Side-chain changes in a nanobody designed against a DUF3253 domain-containing protein

The target was a DUF3253 domain-containing protein from Sphingomonadales.

Target sequence: MNAGDAEAAVLALLSERQSGATICPSEAARRIATDNKADWREAMPAVHTAVDHLLDQKAITLSWKGKALPARSGPYRIGRTTD

Starting nanobody sequence: QVQLVESGGALVQPGGSLRLSCAASGFTISDYLMRWYRQAPGKEREWVAAIIIILDFTTYEDSVKGRFTISRDDARNTVYLQMNSLKPEDTAVYYCAARRIPRGGRYSDDDFKDHWGQGTQVTVSS

Here is the predicted structure of the unmutated complex.
Amino acid sequence: MNAGDAEAAVLALLSERQSGATICPSEAARRIATDNKADWREAMPAVHTAVDHLLDQKAITLSWKGKALPARSGPYRIGRTTD
Amino acid sequence: QVQLVESGGALVQPGGSLRLSCAASGFTISDYLMRWYRQAPGKEREWVAAIIIILDFTTYEDSVKGRFTISRDDARNTVYLQMNSLKPEDTAVYYCAARRIPRGGRYSDDDFKDHWGQGTQVTVSS
């Protein structure tokens, strides 16, 4: 399970939700882990790496408890970019 | 067989414009994350722009924002990079890359790979 797999999972999950919805990173980890028959916790590092990469490319936004986050630094949710 | 073929690279003067094309075959671009990268001599490949068709969203590296526009033509299964106000710093081989985004959330081993074209040379010089 690598960051590229996690990147695709994040984007697929966002496409399946309404534009204002957010997902938690464990949803992406579970998506990858299920397809690879692995413990989803093992996929979390790949998800975090993918999130950092997507954020650097301005492809996603991060938030926690409704407040925007400029970078990953603790708990977060993943959302679409409004722009 | 998945294939990407870039075209449109040329020698152009500073301030000029070029449009690059990335023609895809073997898959439909609508289910893919399509990106442009570039590599200047002696440098690492760097990301330039992406179009995330399933989210209807485009994004750009800071140094090209406002000058470059990524777009698509679904009927021709082609992605474009319109490059305006070209600078000598834009000189590079430009590569198109594609990664499948599986709808419904299932991966296969093939879904984990980036597919790359062979590149097209852009040279910005007097």
């Amino acid at each position: 399970m690598n960051a590229g797999d996690a990147e695709a999972a994040v984007l697929a999950l966002l496409s399946e939700r309404q534009s204002g919805a957010t997902i938690c990173p464990s949803e992406a980890a579970r998506r990858i882990a299920t397809d690879n028959k692995a413990d989803w916790r093992e996929a979390m590092p790949a998800v975090h790496t993918a999130v950092d990469h997507l954020l650097d490319q301005k492809a996603i936004t991060l938030s926690w408890k409704g407040k925007a986050l400029p970078a990953r630094s603790g708990p977060y949710r993943i959302g679409r970019t409004t722009d | 067989q998945v294939q990407l073929v870039e075209s449109g690279g040329a020698l152009v003067q500073p301030g000029g414009s070029l449009r690059l094309s990335c023609a895809a075959s073997g898959f439909t671009i609508s289910d893919y994350l399509m990106r442009w990268y570039r590599q200047a001599p002696g440098k690492e490949r760097e990301w330039v722009a992406a179009i995330i068709i399933i989210l209807d969203f485009t994004t750009y590296e800071d140094s090209v924002k406002g000058r470059f526009t990524i777009s698509r033509d679904d009927a021709r299964n082609t992605v474009y990079l319109q490059m305006n106000s070209l600078k000598p710093e834009d000189t590079a081989v430009y590569y198109c890359a594609a990664r499948r985004i599986p709808r419904g959330g299932r991966y296969s081993d093939d879904d984990f790979k980036d597919h790359w074209g062979q590149g097209t040379q852009v040279t910005v010089s007097s």

All structures and effects on binding described here were inferred by computation, and none was observed experimentally.

1. The mutant L55M/R99K/D109R ranked better than the starting nanobody and became the parent sequence. In CDR2, M55 lay against target L14, S15 and R80, as leucine had. In CDR3, R99 had hydrogen-bonded to the backbone of target G4, whereas K99 rested on E7 and A8, further along the same N-terminal helix. Position 109 made no lasting contact in either form. Placing a lysine near the acidic E7 may have helped, but no change could be credited individually.

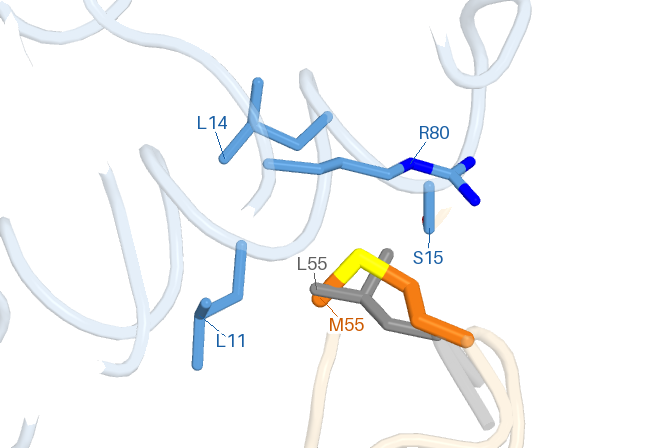
L55M beside target L11, L14, S15 and R80, with the old side chain in gray, the new one in orange and target residues in blue. Throughout, dashed lines are the polar contacts of just the one model drawn; a bond that most other predictions lack is treated as absent in the text.

2. K99M decreased predicted affinity and was not kept. Methionine covered target E7 and A8 just as lysine had. Since the two side chains have similar reach, the result suggested that the positive charge near E7 mattered.

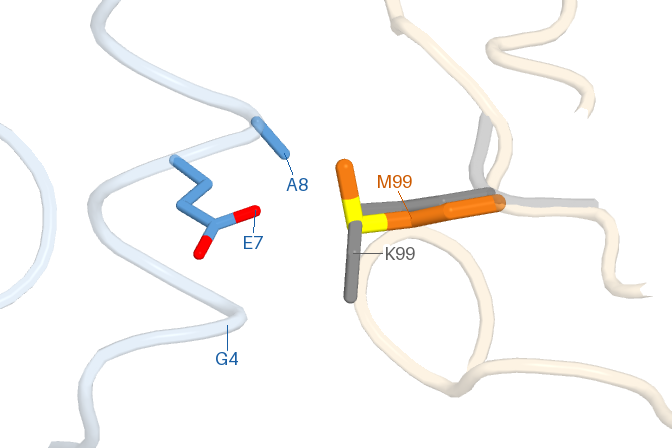
K99M with target G4, E7 and A8.

3. R35S/F57V/I101T ranked far worse than the parent sequence. The mutant could not be placed reliably on the target, so its contacts were unknown. In the parent, R35 of CDR1 had formed a salt bridge with target E7, F57 had covered target K58, A59 and T81, and I101 had met target L11 and A12. Shortening all three side chains probably removed too much support at once.

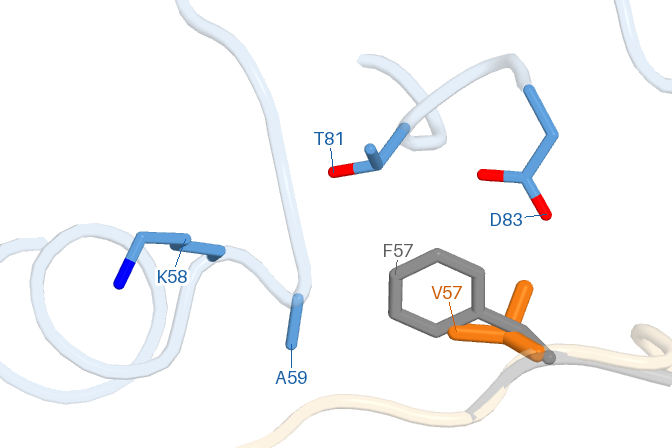
F57V superimposed on the parent pose, with target K58, A59, T81 and D83.

4. The K99W mutant was expected to be a much weaker binder. No dependable arrangement of the complex emerged. A rigid, uncharged indole may have been too bulky for the space that lysine occupied against target E7 and A8.

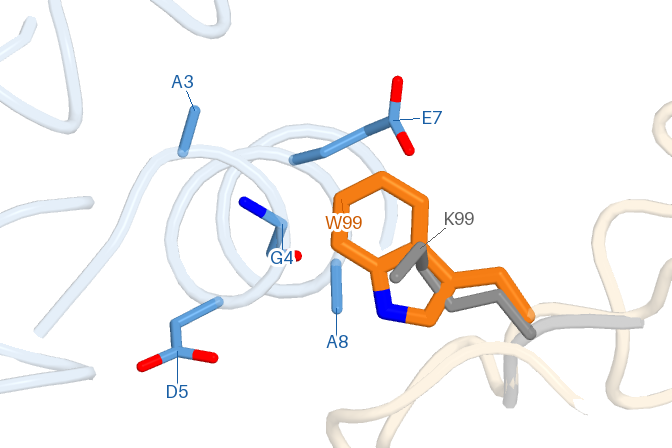
K99W placed on the parent pose near target A3, G4, D5, E7 and A8.

5. With K99H, predicted affinity decreased. Histidine left target E7 and A8 and hydrogen-bonded to the backbone of G4, much as the original arginine had, while binder F57 and R103 also lost contacts. That bond apparently did not replace a flexible, charged side chain lying along E7, and lysine was retained.

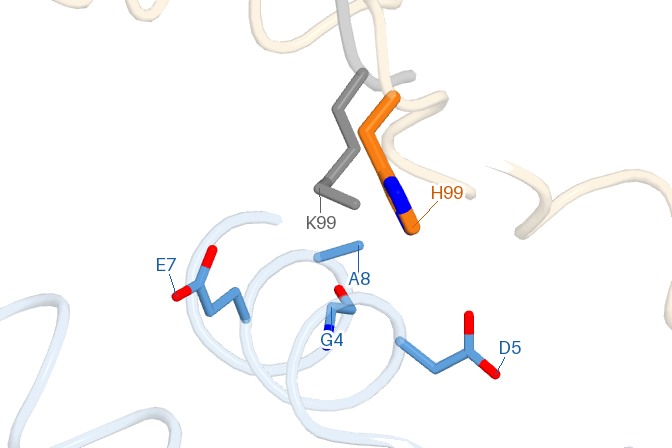
K99H among target G4, D5, E7 and A8.

6. R35T/F57T/T59Y ranked far worse, and the parent sequence stood. The changes removed the arginine that paired with target E7, the ring that lay on target K58, A59 and T81, and the threonine that bonded to the backbone of target Q57. Without a trustworthy model of the complex, the damage could not be traced to any one of them.

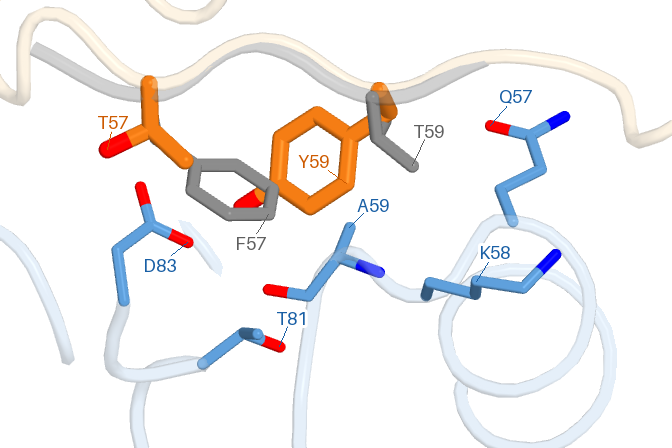
T59Y and F57T overlaid on the parent pose, with target Q57, K58, A59, T81 and D83.

7. F57A left predicted affinity essentially unchanged and was not adopted. Alanine only grazed target T81 and gave up the ring's contacts with K58 and A59, although binder I52 now reached target A59. The phenylalanine therefore seemed to contribute little overall, despite the loop surface it covered.

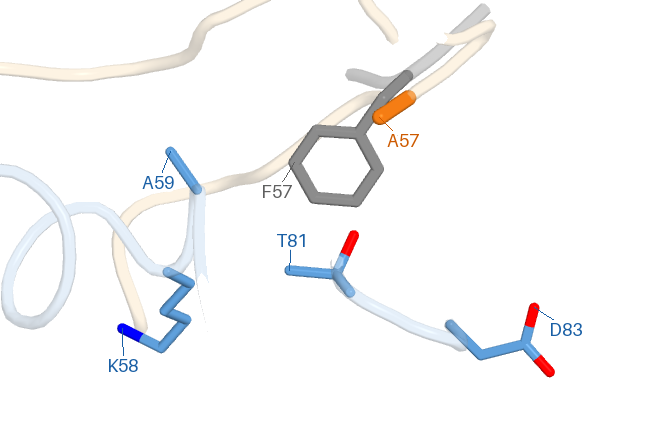
F57A facing target K58, A59, T81 and D83.

8. L33Y, in CDR1, was expected to give a stronger binder and was carried into the parent sequence. Tyrosine preserved the contact with target L11 and added a hydrogen bond to target Q57, at the end of a helix. Binder Y37, a framework residue, also bonded to Q57, and binder F112 reached target A8. In exchange, the salt bridge from binder R35 to target E7 disappeared, as did hydrogen bonds from binder T59 and Y107 to the target backbone. Tyrosine plausibly suited this site because its ring could cover the leucine while its hydroxyl reached the glutamine.

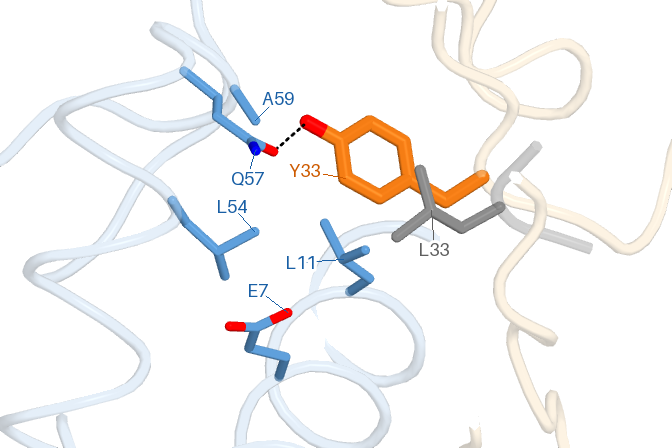
L33Y with target E7, L11, L54, Q57 and A59.

9. Predicted affinity decreased with M55L/K99M/F112Y. L55 held on to target S15 and R80 but no longer reached L11 and L14. M99 lay on target E7 and A8 without the salt bridge that lysine made to E7 in this parent, and Y112 added target G4 to its contacts with D5 and A8. The lost charge was a likely contributor, given the earlier result for K99M alone, though the other changes were not tested separately.

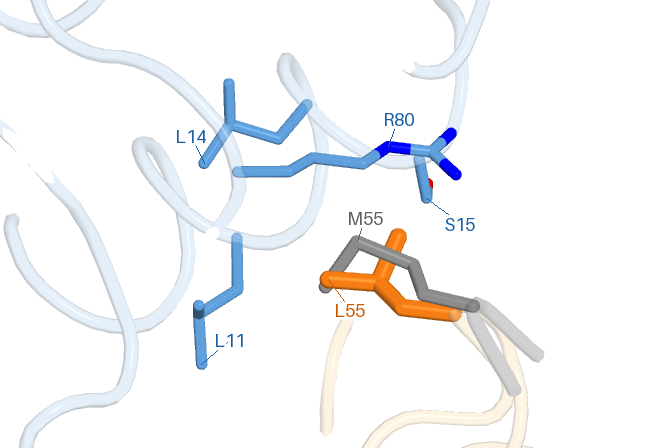
M55L against target L11, L14, S15 and R80.

10. Y33L/M55L/K99M ranked worse than the parent sequence. L33 only brushed target L11, and the hydrogen bonds from binder positions 33 and 37 to target Q57 were gone. L55 lost target L11, and M99 made only glancing contacts in place of the salt bridge. Binder R35 paired with target E7 again and bonded to Q57, but this evidently did not compensate.

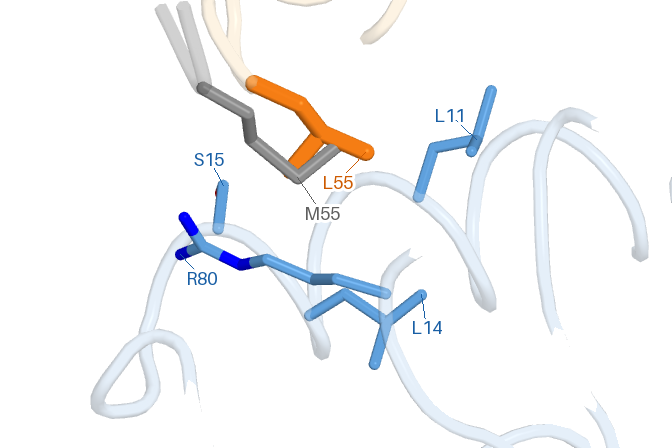
M55L and the surrounding target residues L11, L14, S15 and R80.

11. T59Q/P102I/G104Y was expected to be a far weaker binder, and its position on the target could not be established. In the parent, T59 had touched target K58, P102 had sat on target A8 and A12, and the backbone of G104 had bonded to target E16. Proline restricts a backbone and glycine permits unusual turns, so replacing both may have disturbed the shape of CDR3. An effect of T59Q could not be excluded.

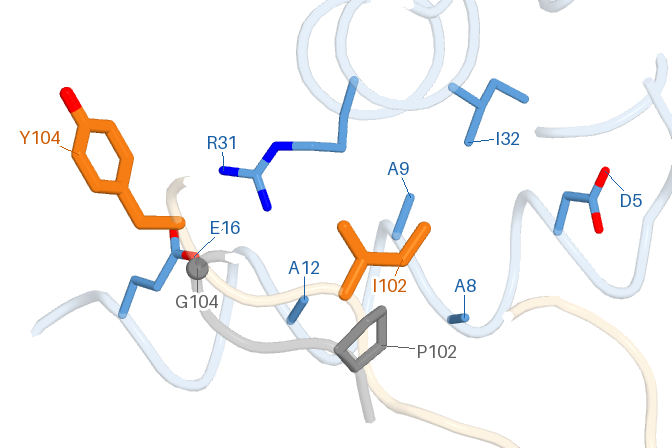
P102I and G104Y with target D5, A8, A9, A12, E16, R31 and I32.

12. For M55E/Y107R/F112Q, predicted affinity decreased sharply, and no credible complex was obtained. M55 had occupied a partly nonpolar patch including target L11 and L14, Y107 had engaged target A9, R31 and D35, and F112 had covered target D5 and A8. A carboxylate beside leucines, an arginine near target R31 and the loss of aromatic surface were all plausible causes.

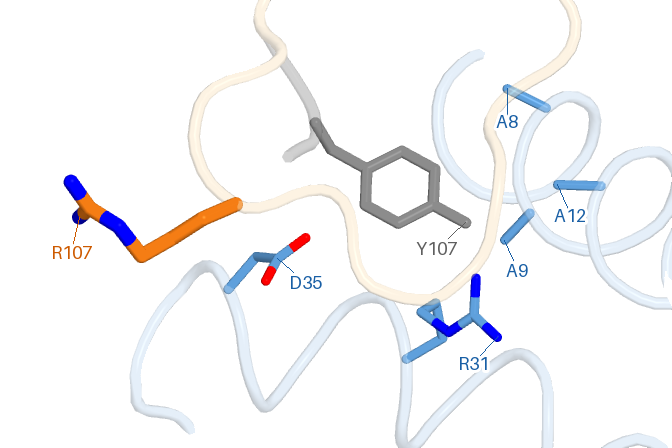
Y107R set onto the parent pose, with target A8, A9, A12, R31 and D35.

13. The F57T mutant ranked better and became the parent sequence. Threonine kept the contact with target T81 and relinquished A59, while nearby binder T59 regained its hydrogen bond to the backbone of target Q57. As alanine had been neutral, removing the ring was probably not the whole explanation. Threonine may have been large enough to reach T81 yet small enough to let its neighbors settle. The result also suggested that F57T alone had not caused the decline in the sixth mutant.

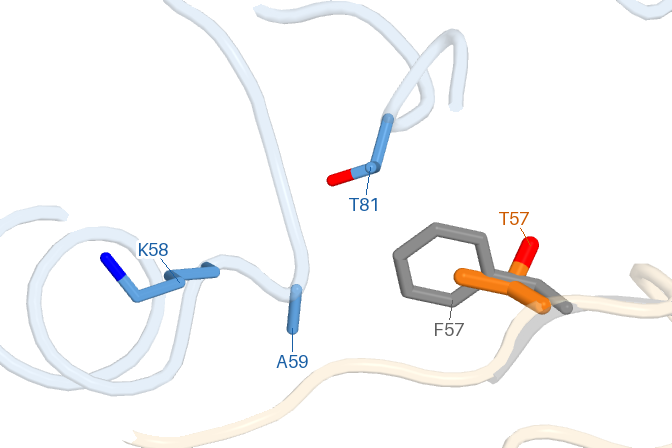
F57T next to target K58, A59 and T81.

14. Y33H brought a large decrease in predicted affinity. In this parent, tyrosine lay against target L11, L54 and A59 and bonded to Q57, whereas histidine retained only L11. Binder M55, T57 and K99 each lost a contact as well. The smaller, more polar ring seemed unable to span the site, with effects that spread across the interface.

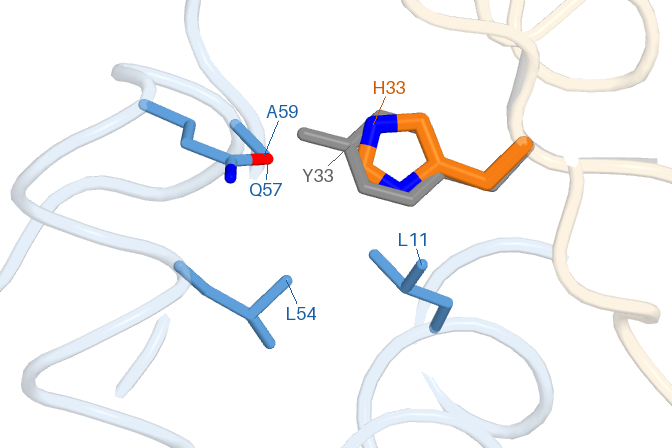
Y33H with target L11, L54, Q57 and A59.

15. R35Y ranked far worse than the parent sequence. Arginine had made only marginal contact with target Q57, and tyrosine rested against it more fully. However, the nanobody moved on the target, separating binder W47 from target K58 and binder P102 from target A8 and A12. The rigid ring may have fitted only by displacing the rest of the binding surface.

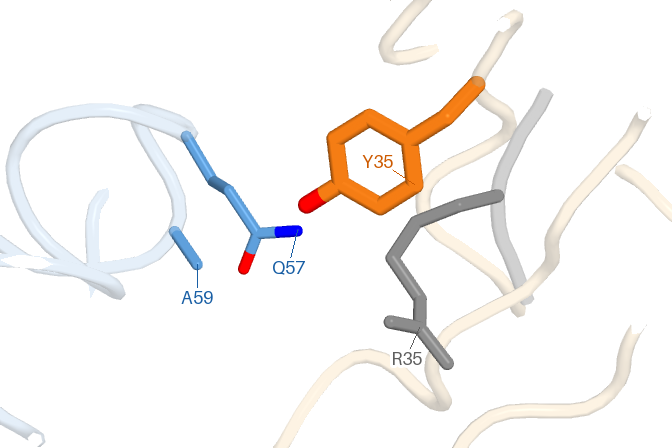
R35Y near target Q57 and A59.

16. Y33L/T57S/K99R was expected to be a much weaker binder and was not kept. L33 touched only target L11, S57 scarcely reached target T81, and R99 turned from target E7 to the backbone of G4. The nanobody also changed position, losing contacts through its Y37, W47 and P102. This agreed with the earlier sensitivity of positions 33 and 99, although the share of each change remained unresolved.

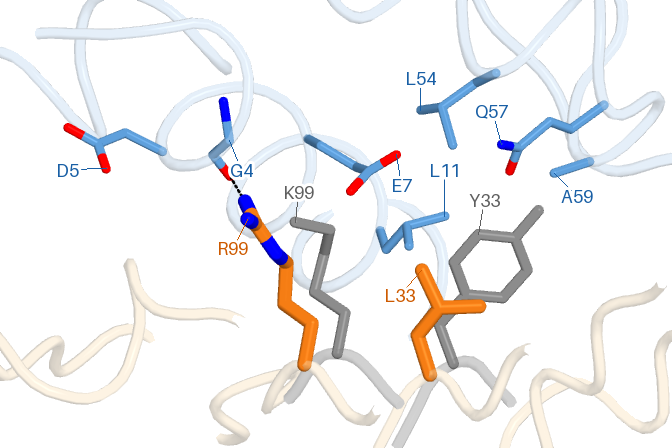
Y33L and K99R with target G4, D5, E7, L11, L54, Q57 and A59.

The best design overall was the thirteenth mutant, which carried L33Y/L55M/F57T/R99K/D109R. It ranked far better than the starting nanobody, and its interface was predicted with confidence.

Final sequence: QVQLVESGGALVQPGGSLRLSCAASGFTISDYYMRWYRQAPGKEREWVAAIIIIMDTTTYEDSVKGRFTISRDDARNTVYLQMNSLKPEDTAVYYCAAKRIPRGGRYSRDDFKDHWGQGTQVTVSS

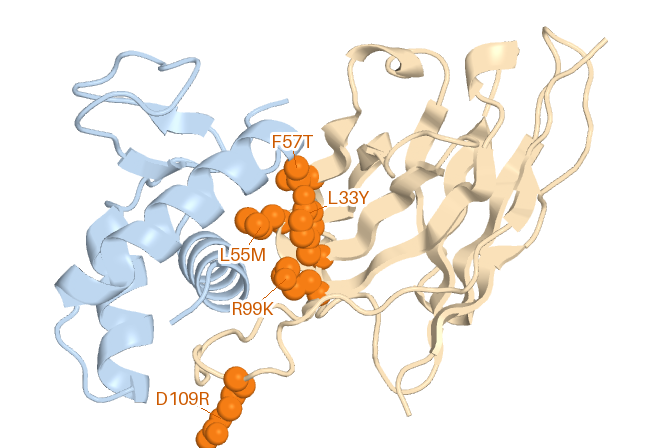
The whole final complex, with the target in pale blue, the binder in pale orange and the side chains that differ from the start as orange spheres.

Taken together, the predictions favored a binder that covered the nonpolar face of the target's N-terminal helix and hydrogen-bonded to target Q57. The clearest preferences, each supported by single changes, were for tyrosine at binder position 33 to span target L11 and Q57, lysine at 99 to lie beside target E7, and a compact threonine at 57 against target T81. Evidence from combined changes was less direct. It was consistent with keeping a flexible, nonpolar methionine at 55 over target L11 and L14, threonine at 59, and the CDR3 residues I101, P102, G104, Y107 and F112, which supplied nonpolar surface, hydrogen bonds and probably loop shape. Binder R109 had no evident role at the interface.

The predictions disfavored shorter side chains at binder position 33, uncharged or aromatic replacements at 99, and tyrosine in place of arginine at 35. They also went against the combinations that replaced the proline and glycine, or the aromatic residues, in the contacting part of CDR3.